# Designing a minibinder against ThiS

The target is the sulfur carrier protein ThiS from Buchnera aphidicola.

Target sequence: MKITVNEKEQFIESSSSLLKLIKKFPIYSKNSAVSINNNIIPKETWEKHILKKGDKVIFFHIIAGG

Starting minibinder sequence: SNYSKIDILFRADDNGRVKALYLRLDDKAYEISKKVIDFVPKNGDEDKSDLKFTFKGENYKITGDELREMLKKAGLDISPAELKEDLLNQ

Predicted complex (target, then binder):
């Protein structure tokens, strides 16, 4: 199935978890955040979150927090 | 503050070039318009620039020293001057 990651198309297996996807991008293993369709996905739910066709995934670096 | 969680976020490309600045407010991420992003040099030194922007009437600032430290911790290996070029001169 097709999704986008940081505005680039990616082809992944159907029913892939968000955690499985993140493990393919190791520079985001620390101090990172992830949004899907502009909604931040809490880190504790990444393993259970199943990606859907057409999901827009953005990996972020966290630079500062309040 | 009206928010429980506020973070300043960068989206980078595959080469580590920063392409966009975001503000996280609780569970939402908002892209910050490049029109309101400003890098203010300290004594003419671009590598010590403060990063400033506004969102919904609020002012946000990261000092040049904080920005350099946080970029290093994030593993981006770029200076504030390089960040300005990556983010604003695309």
């Amino acid at each position: 199935m097709k999704i986008t990651v940081n505005e680039k198309e990616q082809f992944i297996e159907s029913s892939s978890s968000l955690l499985k996807l993140i493990k393919k991008f190791p520079i985001y293993s620390k101090n990172s955040a992830v949004s899907i369709n502009n909604n931040i996905i809490p880190k504790e739910t990444w393993e259970k979150h199943i990606l859907k066709k057409g999901d827009k995934v953005i990996f972020f670096h966290i630079i500062a927090g309040g | 503050s009206n928010y429980s969680k506020i973070d300043i976020l960068f989206r980078a490309d595959d080469n580590g070039r920063v392409k966009a600045l975001y503000l996280r407010l609780d569970d939402k991420a908002y892209e910050i318009s490049k029109k309101v992003i400003d890098f203010v040099p300290k004594n003419g030194d671009e590598d010590k620039s403060d990063l400033k922007f506004t969102f919904k009437g609020e002012n946000y600032k990261i000092t040049g020293d904080e920005l350099r430290e946080m970029l290093k911790k994030a593993g981006l290996d770029i200076s504030p001057a390089e960040l300005k070029e990556d983010l604003l001169n695309q």

All structures and binding effects described here come from computation, and none from experiment.

## Around the target's His61 and Ile63

The first round, Phe10→Tyr in the binder's first strand, is expected to hurt, though with some doubt. Both residues pair their backbone with the target's His61 and lay a ring against its Ile63. Tyrosine also reaches the His61 side chain, and other binder residues draw closer to Ile63 and Ala64, but the binder's Leu76 loses touch with His61. The added hydroxyl may be awkward in such greasy surroundings, and the parent, the best design so far, stays as it is.

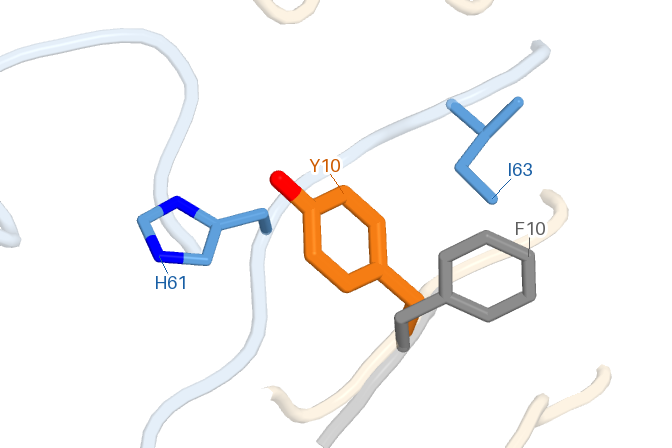
Phe10→Tyr beside the target's His61 and Ile63, with the old side chain in gray, the new one in orange and target residues in blue. These views use one predicted model apiece and draw its polar contacts as dashes; the description keeps to bonds found in a majority of the models.

Leu71→Phe, in the binder's helix, is expected to hurt. The leucine has no lasting contact with the target, whereas the ring reaches its Ile63. Elsewhere, the binder's Arg11 leaves the target's Ile58, Asp14 loses its salt bridge to the target's Lys8, and Leu76 slips off His61. The extra bulk may shift the binder, gaining a local contact at the cost of distant ones. Leu71 stays.

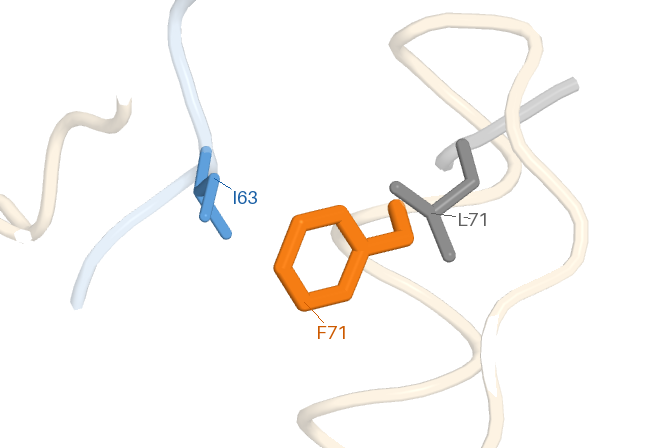
Leu71→Phe with the target's Ile63.

Ala12→Gly, in the first strand, is expected to make little difference. The alanine's backbone hydrogen-bonds to the target's Asn6, while glycine only grazes Asn6, Tyr28 and His61. Neither that bond nor the methyl group seems decisive, and the parent keeps alanine.

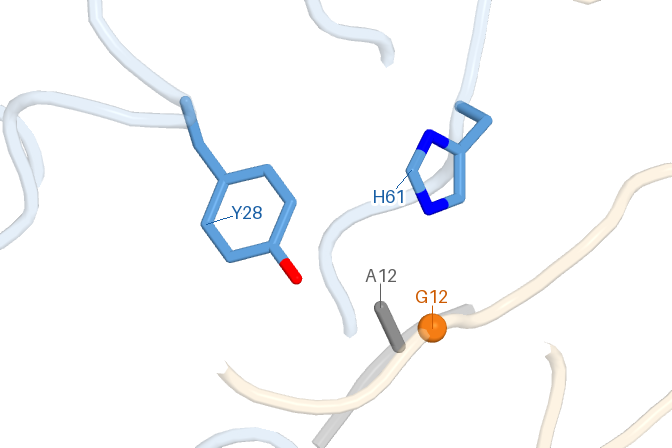
Ala12→Gly near the target's Tyr28 and His61.

Back in the helix, Met70→Leu is expected to help. Both side chains rest against the target's Ile63, and the binder's Lys73 gains a hydrogen bond from its backbone to the target's Asn31. Leucine is shorter and less flexible than methionine, which may seat the helix better, although the contacts at position 70 do not themselves show why. This design becomes the parent.

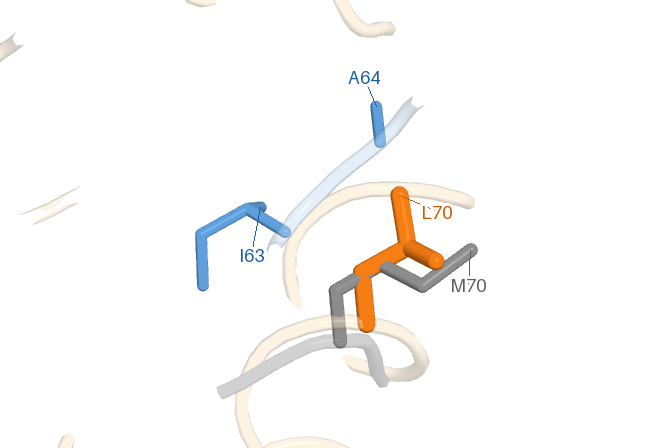
Met70→Leu next to the target's Ile63 and Ala64.

At the same position, Leu70→Arg is expected to hurt. Arginine still lies against the target's Ile63 and adds a hydrogen bond to its backbone, while the binder's Ala74 meets His61. A charged group gives up favorable interactions with water when it enters a hydrophobic patch, and the new bond probably does not repay that cost. Leu70 is retained.

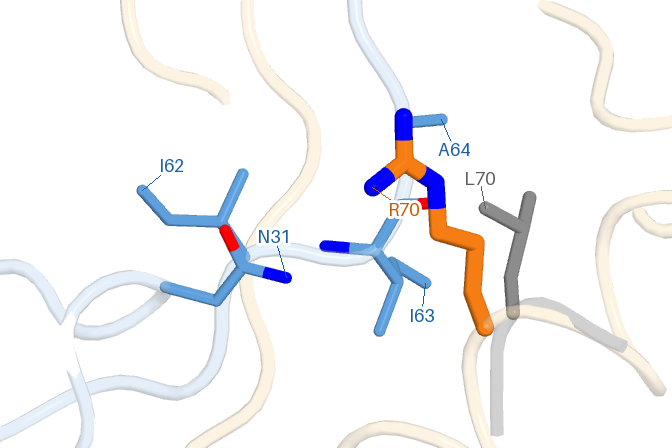
Leu70→Arg among the target's Asn31, Ile62, Ile63 and Ala64.

## The target's Asn39 and the surface around Ile58

Lys28→His, in the binder's third strand, is expected to leave binding about where it is. Lysine leans on the target's Asn39 and hydrogen-bonds to it. Histidine keeps a bond to Asn39, rests against Asn38 and bonds to that residue's backbone. Either polar side chain seems to suit these asparagines, so the parent keeps Lys28.

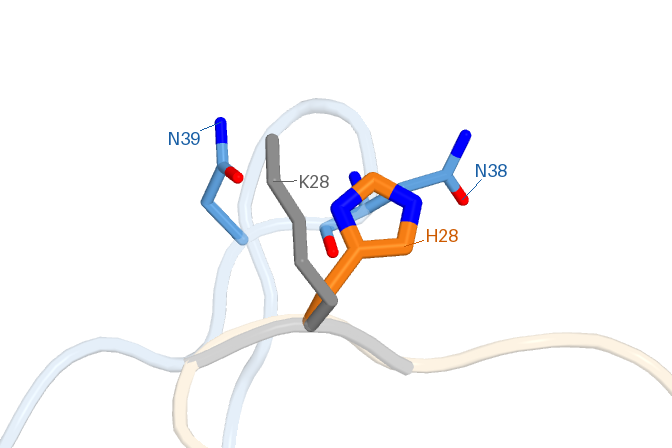
Lys28→His beside the target's Asn38 and Asn39.

Arg11→Met, in the first strand, is expected to help a great deal. Arginine lies against the target's Asn6 and Ile58 and forms a salt bridge with its Glu7. Methionine gives up the bridge but touches all of these residues and also reaches Phe60. The likely lesson is that the surface formed by Ile58 and Phe60 prefers a flexible nonpolar chain, while a salt bridge that competes with water can be worth little. Met11 is carried forward.

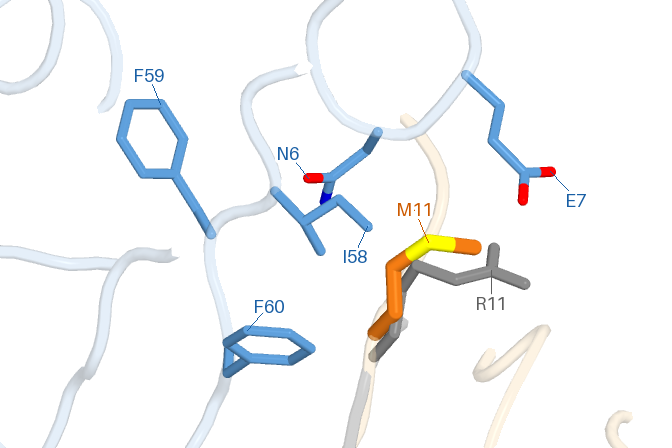
Arg11→Met with the target's Asn6, Glu7, Ile58, Phe59 and Phe60.

The paired change Met11→Gln/Arg24→Gln is expected to hurt badly. Gln11 still meets the target's Ile58 and Phe60 but no longer its Asn6 or Glu7. In the second strand, Gln24 sits against the target's Ile40, as arginine does. A polar amide at position 11 would plausibly undo the advantage of methionine, but this round cannot separate the two changes. Neither is kept.

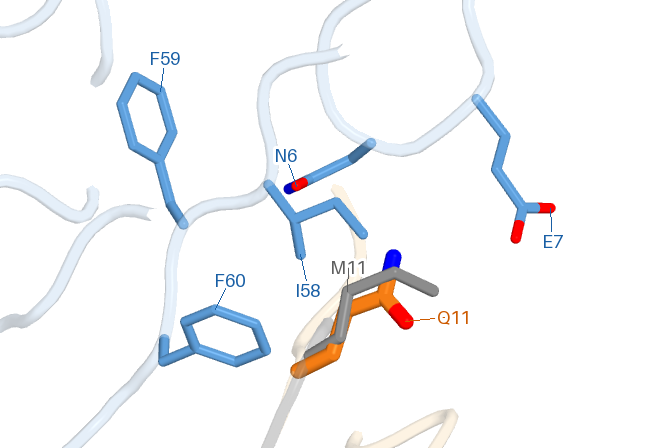
Met11→Gln with the target's Asn6, Glu7, Ile58, Phe59 and Phe60.

## The binder's strands and the loop at position 27

Ile8→His/Tyr22→Phe is expected to hurt. Ile8, in the first strand, pairs its backbone with the target's Ile63 and Ala64 and nestles against Ala64. Histidine keeps only the pairing with Ile63, and the binder's own Ile62 also loses Ala64. In the second strand, Phe22 covers the target's Ile58 and Phe60 just as tyrosine does. The losses cluster near position 8, where a β-branched residue should suit strand pairing, but the blame cannot be assigned with certainty. The parent stands.

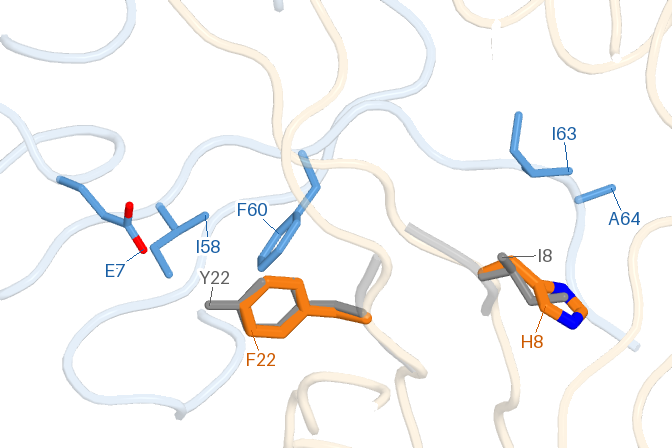
Ile8→His/Tyr22→Phe with the target's Glu7, Ile58, Phe60, Ile63 and Ala64.

A large loss of binding is expected from Tyr22→Trp/Asp27→Tyr. Tryptophan still contacts the target's Ile58 and Phe60, and Tyr27 keeps the loop's backbone bond to the target's Ile40 while adding contact with Pro42. The binder's Lys19 gains a salt bridge to the target's Glu7, but Met11 loses that residue. Farther away, the binder's Ile6 loses its backbone pairing with the target's Gly66, and its Ile62 leaves Ala64. The larger rings may together push the binder out of place, and both are dropped.

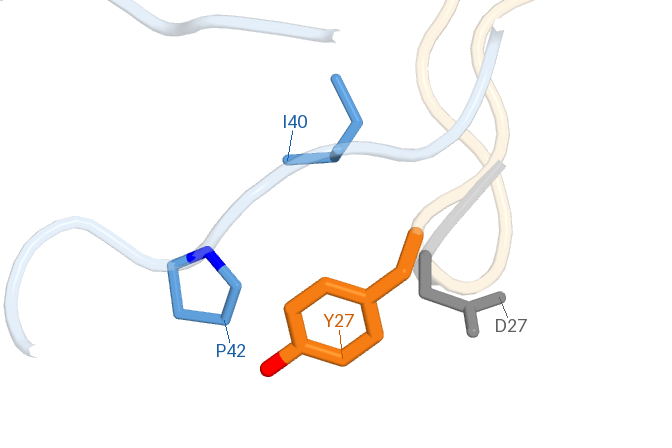
Asp27→Tyr beside the target's Ile40 and Pro42.

Phe10→Leu/Leu70→Met is expected to help. Leu10 preserves the backbone pairing with the target's His61, and both positions still touch its Ile63. The binder's Ile8 and Ile62 now join them there, and Ala74 meets His61. A smaller residue at position 10 may let its neighbors close around Ile63. Since Leu70 is preferred in the earlier design with Phe10, the best choice at 70 may depend on its surroundings, and neither change can take the credit alone. Both enter the parent.

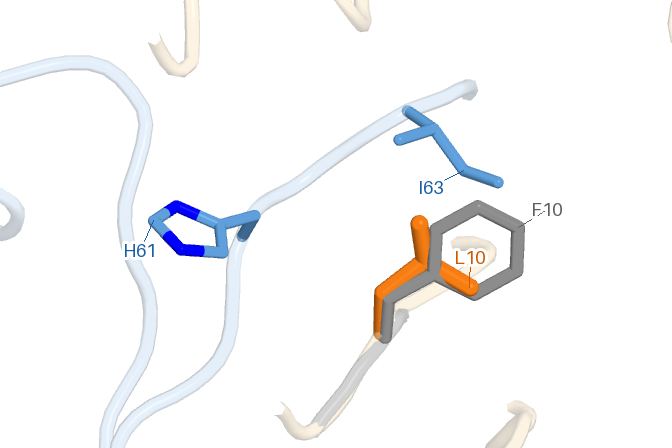
Phe10→Leu with the target's His61 and Ile63.

With Asp27→Phe/Ala29→Gln, binding is expected to stay much the same. Phe27 keeps the backbone bond to the target's Ile40 and adds contact with Pro42. In the third strand, Ala29 pairs its backbone with the target's Asn38 and tucks against Ile40 and Phe60; glutamine trades these for side-chain hydrogen bonds to Ser35 and Asn38. The binder's Met11 also loses the target's Glu7, and Tyr22 loses Ile58. Gains and losses may cancel, and the pair is not adopted. A ring at position 27 is tolerated here, which hints that Trp22 contributes to the earlier setback.

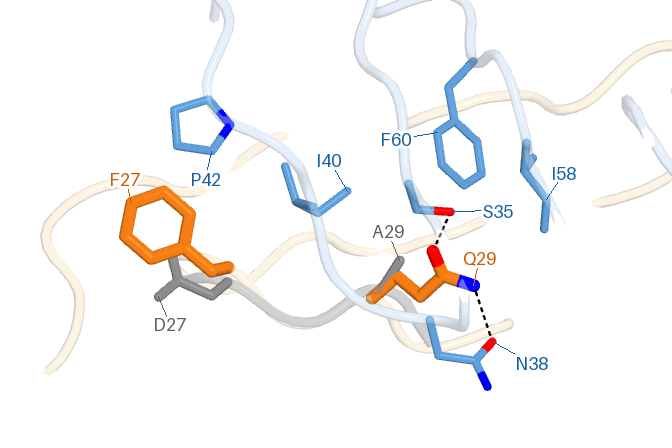
Ala29→Gln/Asp27→Phe with the target's Ser35, Asn38, Ile40, Pro42, Ile58 and Phe60.

## The binder's helix and the loop after it

Glu66→Val, in the helix, is expected to be neutral. Glutamate only brushes the target's Ile63 and Ala64, and valine only brushes Ile63. The position is probably too peripheral for a nonpolar side chain to bury useful surface, so Glu66 remains.

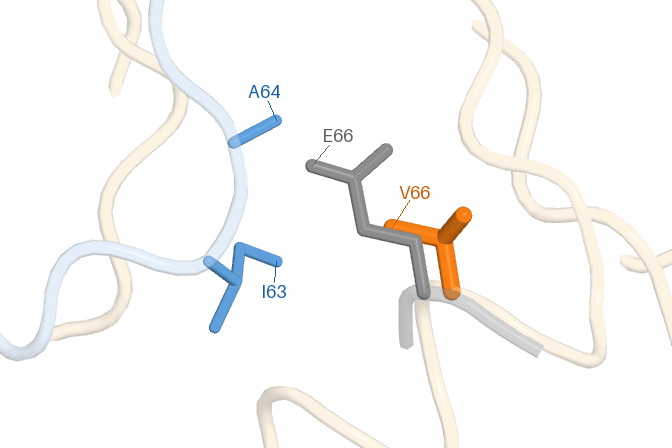
Glu66→Val near the target's Ile63 and Ala64.

Little change is expected from Ala74→Asn/Leu76→Met. Both positions, one in the helix and one in the following loop, touch the target's His61 before and after. Asparagine adds hydrogen bonds to His61 and to the backbone of the target's Ile62. These may simply replace bonds to water, and the parent is unchanged.

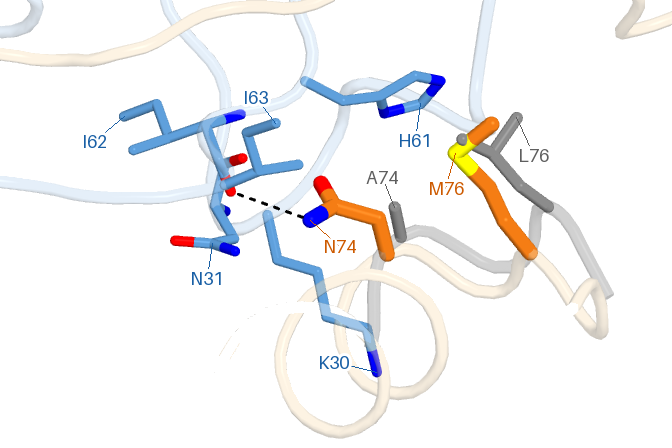
Ala74→Asn/Leu76→Met with the target's Lys30, Asn31, His61, Ile62 and Ile63.

Lys73→Leu/Leu76→Lys is expected neither to help nor to hurt. In this parent, position 73 only skims the target's Asn31, and leucine does no more. Lys76 largely gives up the contact that leucine makes with the target's His61, suggesting that this contact contributes little. Neither change is carried forward.

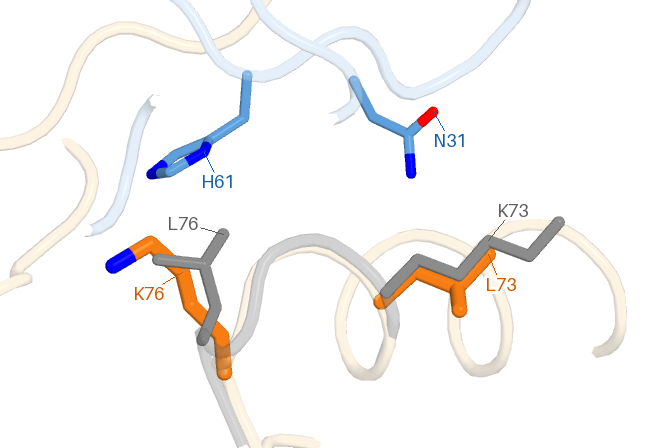
Leu76→Lys/Lys73→Leu near the target's Asn31 and His61.

On its own, Leu76→Thr is expected to have little effect. The smaller, more polar threonine still touches the target's His61, although the binder's Ala29 loses contact with Phe60. Position 76 appears to accept quite different chemistries, and leucine stays.

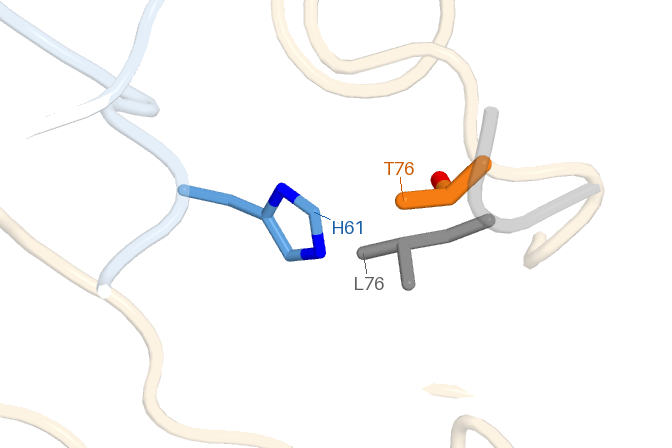
Leu76→Thr beside the target's His61.

## The target's Lys8, Ile40 and Phe60

Asp14→Glu/Arg24→Val is expected to hurt. The longer acid at loop position 14 keeps the salt bridge to the target's Lys8, and Val24 still meets its Ile40. The binder's Leu9 gains the target's Ala33, but Met11 loses Glu7 and Ala29 loses Ile40. Either a longer acid or a shorter residue at 24 could disturb the fit; the contacts do not say which. The parent keeps Asp14 and Arg24.

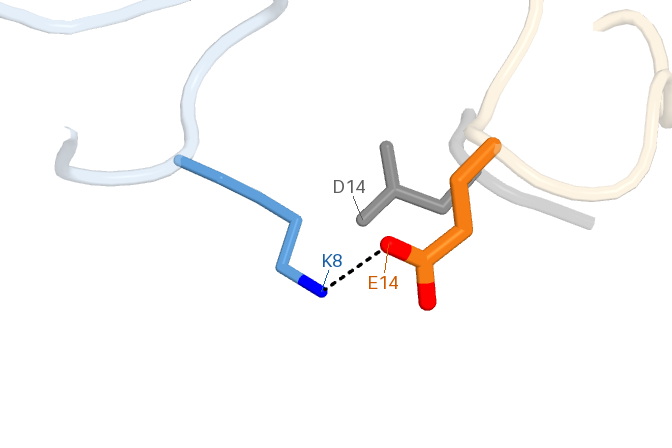
Asp14→Glu with the target's Lys8.

Leu9→Val, in the first strand, is expected to hurt. Both residues contact the target's Phe60 and Ile62, so the partners alone do not explain the outcome. Valine is a carbon shorter and probably fills the space between them less completely. Leu9 is kept.

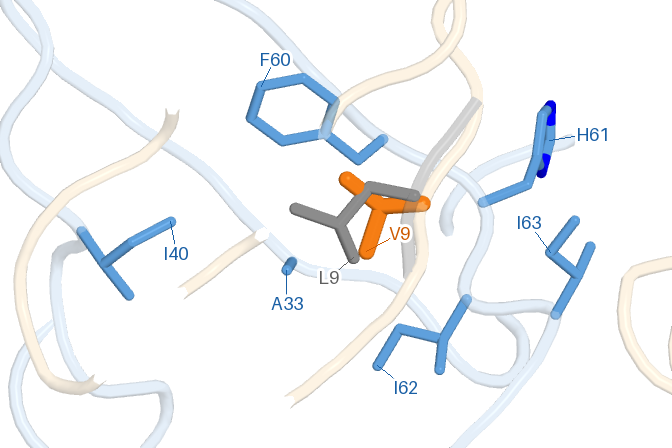
Leu9→Val among the target's Ala33, Ile40, Phe60, His61, Ile62 and Ile63.

## The whole interface

The best design is the one produced by Phe10→Leu/Leu70→Met. Because position 70 returns to methionine, it differs from the start only by Phe10→Leu and Arg11→Met. It is predicted to bind far better than the starting design, and its interface is modelled with confidence.

Final minibinder sequence: SNYSKIDILLMADDNGRVKALYLRLDDKAYEISKKVIDFVPKNGDEDKSDLKFTFKGENYKITGDELREMLKKAGLDISPAELKEDLLNQ

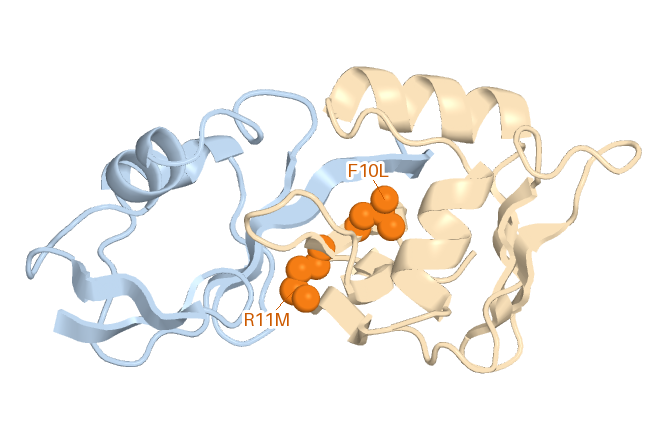
The whole final complex, with the target in pale blue, the binder in pale orange and the side chains that differ from the start as orange spheres.

## What ThiS wants from a binder

The predictions favor a binder strand that pairs with the target's backbone at His61, Ile63 and Ala64, with nonpolar side chains on both faces. On one face, the binder's Met11 covers the target's Ile58 and Phe60, the clearest single gain, and Leu9 fits against Phe60 and Ile62 better than valine does. On the other, the binder's Ile8, Leu10, Ile62 and Met70 gather around the target's Ile63. Position 70 suits leucine or methionine, perhaps depending on its neighbors.

Around this core, the favored design keeps Tyr22 against the target's Ile58 and Phe60, Arg24 and Ala29 against Ile40, backbone bonds from positions 27 and 29, and the salt bridge from Asp14 to the target's Lys8. Both designs that replace Arg24 fare worse, though each carries another change. Binder positions 12, 28, 66, 73, 74 and 76 tolerate the substitutions tried, with no predicted gain.

The predictions argue against arginine at binder positions 11 and 70, phenylalanine at 71 and probably tyrosine at 10. Paired changes also cast suspicion on histidine at 8, glutamine at 11 and tryptophan at 22. Overall, they favor well-fitted nonpolar side chains along the paired strand over extra bulk or extra hydrogen bonds at the rim.